# Substitutions in an antibody Fv against a KTSC domain-containing protein

Target, a KTSC domain-containing protein (possibly one domain of it): MSIPEMVPVASSNVAEIGHDANTEVLFIRFNDGSLYTYKGVPVFEYEGLLSADSVGSYLHRNIKGNYPYERIG

Starting antibody Fv: VH: EVQLVESGGGLVQPGGSLRLSCAASGFKNNKIQMHWVRQAPGKGLEWVAYILEIGGITYYADSVKGRFTISADTSKNTAYLQMNSLRAEDTAVYYCARFDFWYDDSTGTPTLKDYWGQGTLVTVSS VL: DIQMTQSPSSLSASVGDRVTITCRASQSIRKYLAWYQQKPGKAPKLLIYSASSLQSGVPSRFSGSRSGTDFTLTISSLQPEDFATYYCQQYRSMPWTFGQGTKVEIK

This is the structural model for those sequences.
């Protein structure tokens, strides 16, 4: 699995996020170094995360319950 | 006061090139995210290309892949559509558009706001 | 690519009529469907997003609904300013795709 370009974000929990538009996989790296993937995530959700006042709140409310996920690192 | 302004349209011969610009102003952040949507005379809307500059993401409709390139200049808040090897079927009004998705605390769901330019006409004719 | 099949291509109606326009996606797009209104010489304007969420400033006579991959735009009582062309558009996956459009004309 290729990791896309990761973009740093201002968050107490999330360090950086990335998205592969061809596979529709969202990548979340947390501040503790863990890396999670969320499958089937549209590009607009990635834009929403990048624009969110709270990345953690967006992830919780719009991503976590809506897309299957897996820790890969 | 939020505005998208297209420029660069005109008459060009088949096989020619043209560069469209989309200048953005009045947005709260400088992230470049832009779509191009075209409409041939008397026809429906056709999505053409997308850029999200901060994430290194571009996408193209199959009808323009290999001929068109979308790019951005953050210092000018401007997105570009370089159109090469133009064909008669590329004749259209070209709109730039921005679609802001964000989390709205009051609704608890992603919210969408659209912004469109006025359009610029590209005519490909001999 | 996800194809959006919109019907009818045109319709004639009178002020006060209930108008229904339908759109079918070729595969699941969940709720990620928008409806736009376009008047001649103007850019499109978003009416509805997420299948049924009304955009700010859009009259409540417009509504959207979803049943699986079938989507409906309804105008409950057509007004003179509603004569326009309407497009559905999926934003679930790139490339984004529009329906063919429905021209709503005065009878």

Antibody residues carry the prefix H: (heavy chain) or L: (light chain), and target residues carry none. Numbering is sequential along each chain and follows no antibody scheme. All structures and binding effects were computed, not measured, and may be mistaken.

The site centered on the target helix bearing Val43, Phe44, Tyr46 and Glu47, flanked by Ala21 and Glu24 and by a helical stretch containing Tyr58, Arg61 and Asn62. Each variant was built from and compared with the template, the best design up to that point.

## The polar contacts and CDR-H2

The first variant was H:K31H/H:Q33N/L:R92T. In CDR-H1, H:Lys31 had hydrogen-bonded to Ser51 and the Leu50 backbone, and H:Gln33 had rested against Glu47. In CDR-L3, L:Arg92 had formed a salt bridge with Glu24, bonded to the Gly40 backbone and contacted Pro42. The variant came out about level in the prediction and was not kept. H:Asn33 gained a hydrogen bond to Glu47, while H:His31 had no stable partner and L:Thr92 only grazed Glu24 and Pro42. Gains and losses may have canceled.

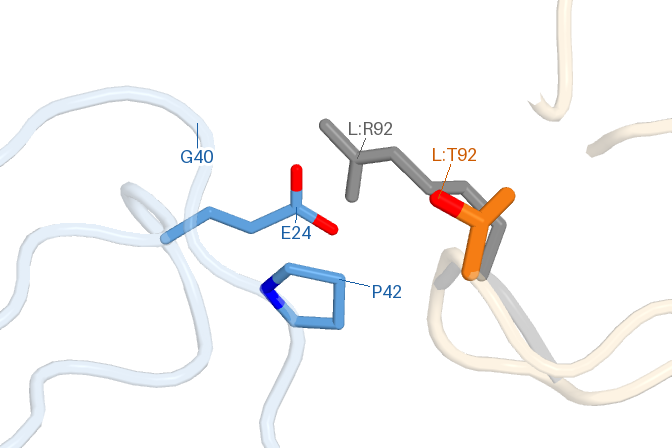
L:R92T beside Glu24, Gly40 and Pro42, with the old side chain in gray, the new one in orange and target residues in blue. Each close-up shows one of several predicted models, with close polar atoms joined by dashes; the text goes by what most predictions agree on, which may be fewer bonds.

H:G56E replaced a CDR-H2 glycine that had brushed Glu5. The calculation disfavored it. The new carboxylate lay near that of Glu5, suggesting charge repulsion, and H:Pro110 lost its contact with Asn62.

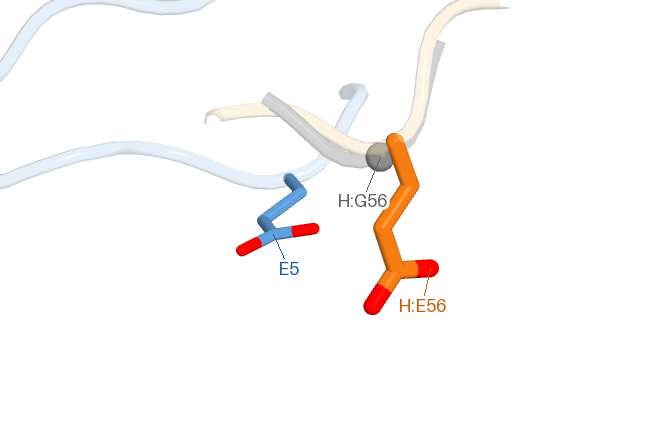
H:G56E beside Glu5.

H:L52A shortened a CDR-H2 leucine that had packed against Tyr46 and Glu47. This variant underperformed in silico. Alanine held no steady contact, probably being too short to reach the helix. CDR-H3 contacts also shifted, with H:Tyr103 losing its hydrogen bond to Arg61 and H:Asp105 gaining a salt bridge there.

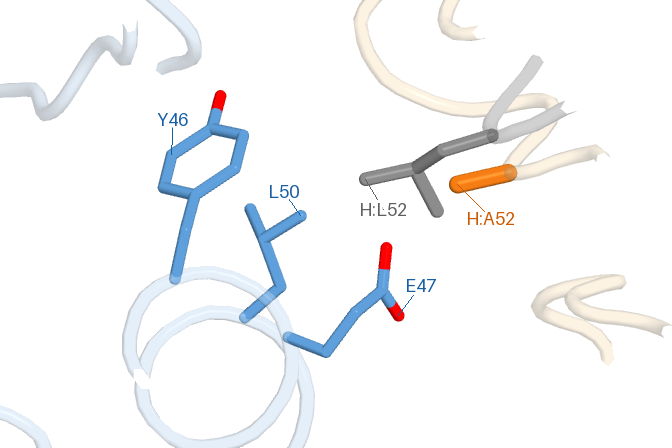
H:L52A with Tyr46, Glu47 and Leu50.

L:R92Q put a neutral amide in place of the arginine that had engaged Glu24, Gly40 and Pro42. It was predicted to be harmless but no improvement, so the starting design remained the template. Glutamine kept only the Gly40 backbone bond, and L:Arg30 also bonded to that backbone. The salt bridge appeared dispensable, as solvent-exposed ion pairs often are.

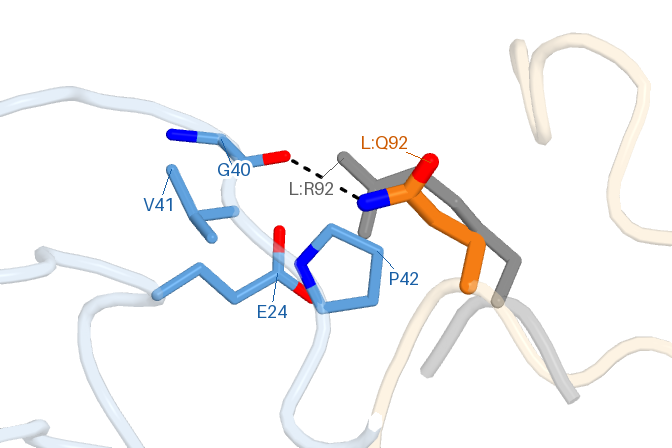
L:R92Q with Glu24, Gly40, Val41 and Pro42.

## Along the helix from Val43 to Glu47

L:Y32W enlarged a CDR-L1 aromatic residue that had lain against Pro42 and Phe44 and hydrogen-bonded to Tyr67. It came out ahead in the prediction and became the template. Of those contacts, tryptophan retained only Phe44. Its broader ring may have covered the phenylalanine better, although the contacts alone did not explain the gain.

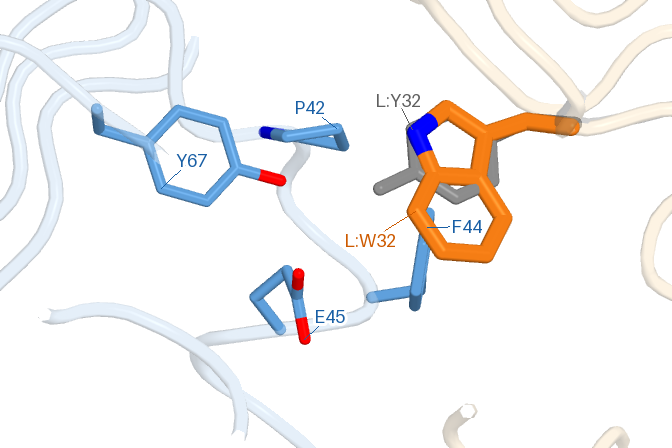
L:Y32W with Pro42, Phe44, Glu45 and Tyr67.

H:I57H/L:R30W/L:Y91M altered three loops. H:Ile57 had packed against Tyr46 and L:Tyr91 against Phe44, while L:Arg30 had lightly touched Asn66 and Tyr67. The variant scored far below the template. H:His57 bonded to the His19 backbone in place of the Tyr46 contact, L:Trp30 leaned on Asn66, and L:Met91 only skimmed Pro42 and Phe44. Poorer packing on the two target aromatics was a plausible cause, but no single substitution could be blamed.

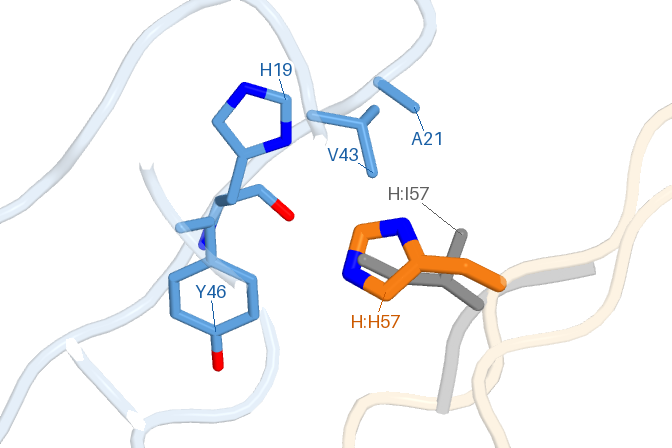
H:I57H with His19, Ala21, Val43 and Tyr46.

H:L52T introduced a small, polar, β-branched residue where leucine had contacted Tyr46. The calculation strongly disfavored it. Threonine scarcely reached Glu47, H:Ile57 left Tyr46, and H:Gln33 lost a hydrogen bond to Glu47. H:Glu53 gained a backbone bond to Glu47 but brought a like charge close to it. The leucine may therefore have positioned its neighbors as well as supplying nonpolar surface.

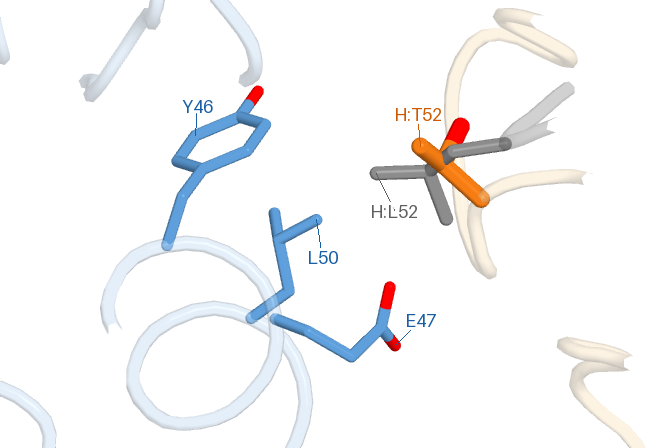
H:L52T with Tyr46, Glu47 and Leu50.

H:Q33N, now made alone, removed one methylene from a glutamine that both packed against and hydrogen-bonded to Glu47 in this template. It outperformed the template in silico and was carried forward. Asparagine kept the bond without the packing, perhaps at a lower cost in flexibility. The accompanying substitutions may have masked this benefit in the first variant, though the template also differed.

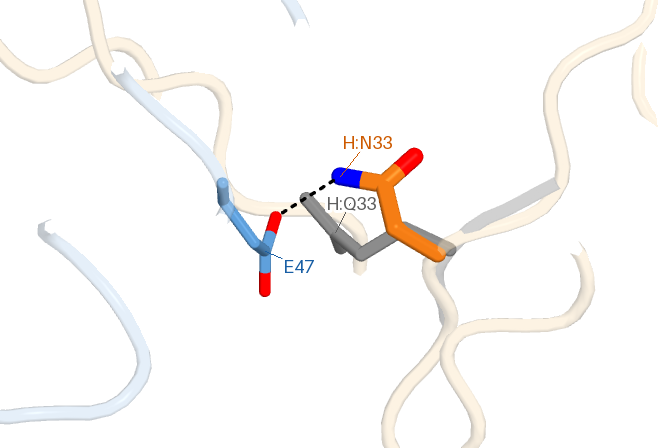
H:Q33N beside Glu47.

H:I57T exchanged an isoleucine lying against His19 and Tyr46 for a smaller β-branched residue. The variant came out behind in the prediction. Threonine made only a glancing contact with Ala21, which suggested that this CDR-H2 position depended on hydrophobic reach as well as shape.

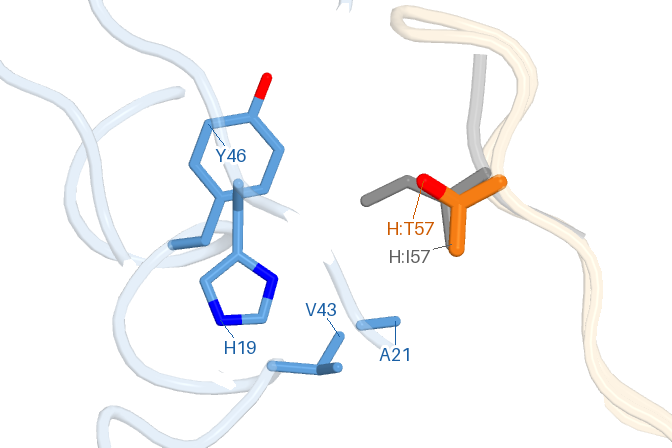
H:I57T with His19, Ala21, Val43 and Tyr46.

L:Y91P replaced the CDR-L3 tyrosine that had packed against Phe44. It was predicted to be harmful. Proline still met Phe44, but H:Pro110 parted from Phe44 and Asn62. The tyrosine ring may have helped support the adjacent CDR-H3.

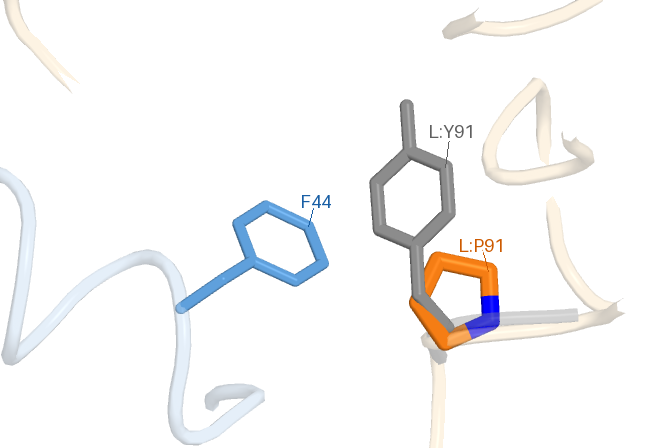
L:Y91P beside Phe44.

L:W32L placed an aliphatic side chain where tryptophan had contacted Phe44. It scored far below the template. Leucine also touched Phe44, while H:Pro110 again lost Phe44 and Asn62, and H:Ile57 gained Val43. Together with the step from tyrosine to tryptophan, this pointed to a preference for a broad aromatic surface, which mere contact did not satisfy.

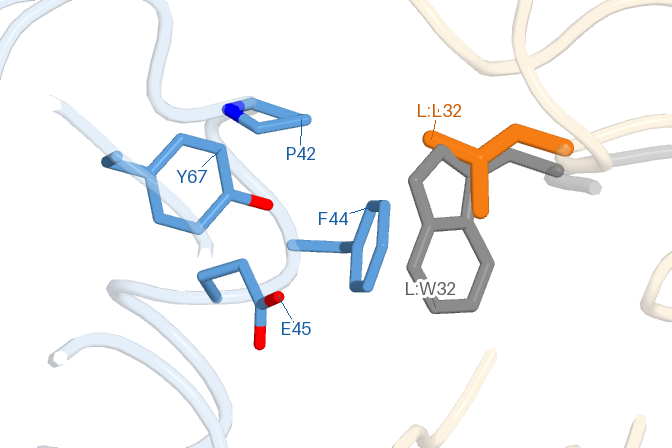
L:W32L with Pro42, Phe44, Glu45 and Tyr67.

## The CDR3 loops

H:P110V/L:R92Q/L:M94L changed both CDR3 loops. H:Pro110 had contacted Phe44 and Asn62, L:Arg92 had engaged Glu24, Gly40 and Pro42, and L:Met94 had rested on Val43. The calculation favored the combination, which became the template. H:Val110 packed against Tyr58, L:Gln92 kept the Gly40 bond, and L:Leu94 stayed on Val43. H:Tyr103 moved from Arg61 and Asn62 to lie against Ala52 and bond to the side chain and backbone of Ser57, while H:Lys31 lost its bond to Ser51. The reseating of CDR-H3 may have supplied the gain. L:R92Q alone had been neutral on an earlier template, but the other two substitutions were never separated.

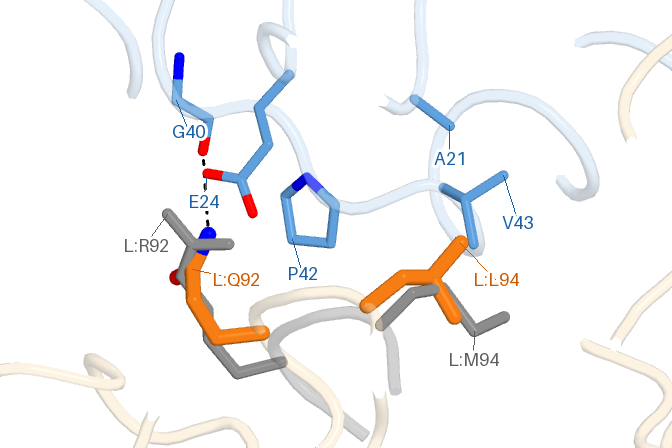
L:R92Q/L:M94L with Ala21, Glu24, Gly40, Pro42 and Val43.

H:D105P/H:S106T/H:G108S altered the middle of CDR-H3. The backbones of H:Asp105 and H:Gly108 had bonded to Arg61 and Asn62, respectively, and H:Ser106 had grazed Arg61. The variant scored about even with the template and was not adopted. None of the new residues held a steady contact, and H:Tyr103 returned from Ala52 and Ser57 to Arg61. New contacts of H:Val110 with Phe44 and L:Arg30 with Tyr67 may have compensated.

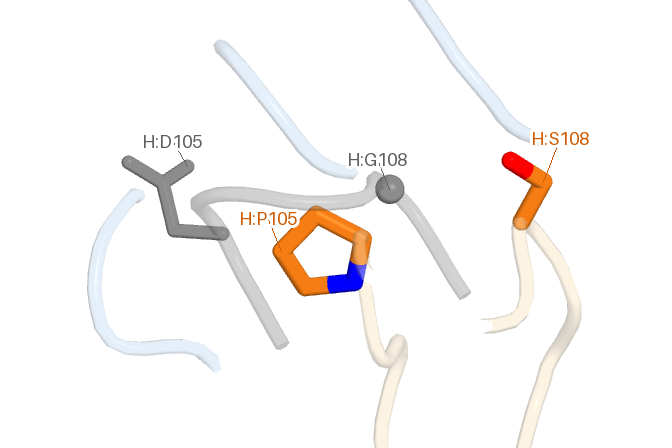
H:D105P/H:G108S, with the old binder laid onto the new pose and no target residue near enough to draw.

## The CDR-H2 surface facing Tyr46

H:L52W/H:I57F/H:S106Q introduced two aromatics into CDR-H2 and an amide into CDR-H3. H:Leu52 had packed against Tyr46 and Glu47, H:Ile57 had shared Tyr46, and H:Ser106 had brushed Arg61. The variant came out far behind in the prediction. H:Trp52 reached Tyr46, Glu47 and Leu50, H:Phe57 moved to Ala21, and H:Gln106 had no stable partner. H:Ile54 lost Val7, and H:Tyr59 lost Ala21 and Asn22. The larger rings probably displaced their neighbors, although the individual effects were unresolved.

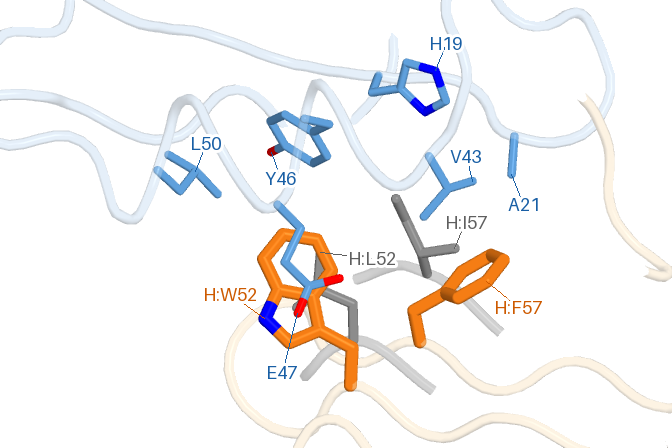
H:L52W/H:I57F with His19, Ala21, Val43, Tyr46, Glu47 and Leu50.

H:L52P substituted proline for the same leucine on Tyr46 and Glu47. It was predicted to be very harmful. Proline made no lasting contact, H:Asn33 lost its bond to Glu47, and H:Ile57 left Tyr46. As with alanine and threonine, lost reach was the likely cause, perhaps compounded here by a constrained backbone.

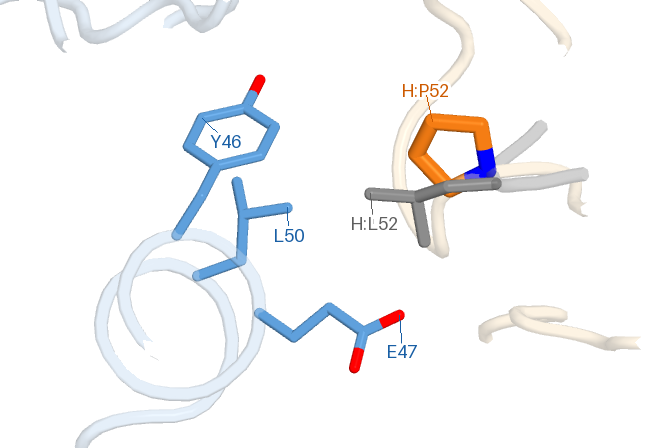
H:L52P with Tyr46, Glu47 and Leu50.

## The whole interface

The best design carried H:Q33N/H:P110V/L:Y32W/L:R92Q/L:M94L. It scored far above the starting design, and its interface was predicted with confidence.

Final sequence: VH: EVQLVESGGGLVQPGGSLRLSCAASGFKNNKINMHWVRQAPGKGLEWVAYILEIGGITYYADSVKGRFTISADTSKNTAYLQMNSLRAEDTAVYYCARFDFWYDDSTGTVTLKDYWGQGTLVTVSS VL: DIQMTQSPSSLSASVGDRVTITCRASQSIRKWLAWYQQKPGKAPKLLIYSASSLQSGVPSRFSGSRSGTDFTLTISSLQPEDFATYYCQQYQSLPWTFGQGTKVEIK

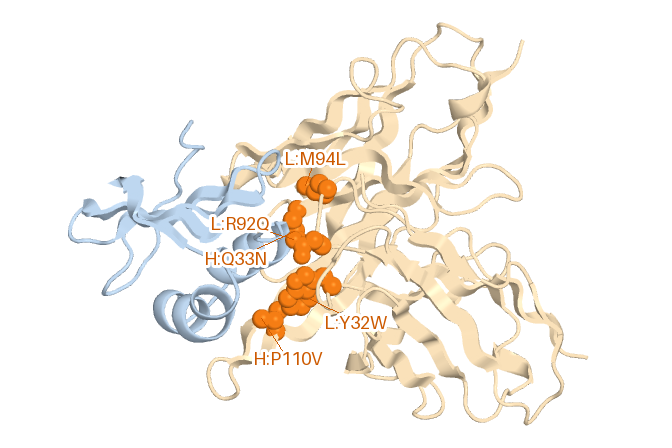
The final complex, with the target in pale blue, the binder in pale orange and side chains that differ from the start as orange spheres.

The predictions favored a binder that met Phe44 with aromatic rings, namely L:Trp32 and L:Tyr91 alongside the unvaried H:Phe101. At Tyr46 they favored medium-sized aliphatic residues, H:Leu52 and H:Ile57, and every variant that altered either fell behind. Glu47 was well served by the short amide of H:Asn33, together with the unvaried H:Tyr50. H:Val110 on Tyr58, L:Leu94 on Val43 and L:Gln92 at the Gly40 backbone were favored as a set, while the Glu24 salt bridge and the middle of CDR-H3 appeared tolerant of change.

The calculations argued against small residues or proline in place of H:Leu52, polar residues in place of H:Ile57, and bulky rings at both together. They also disfavored a negative charge beside Glu5 and the loss of either light-chain ring around Phe44.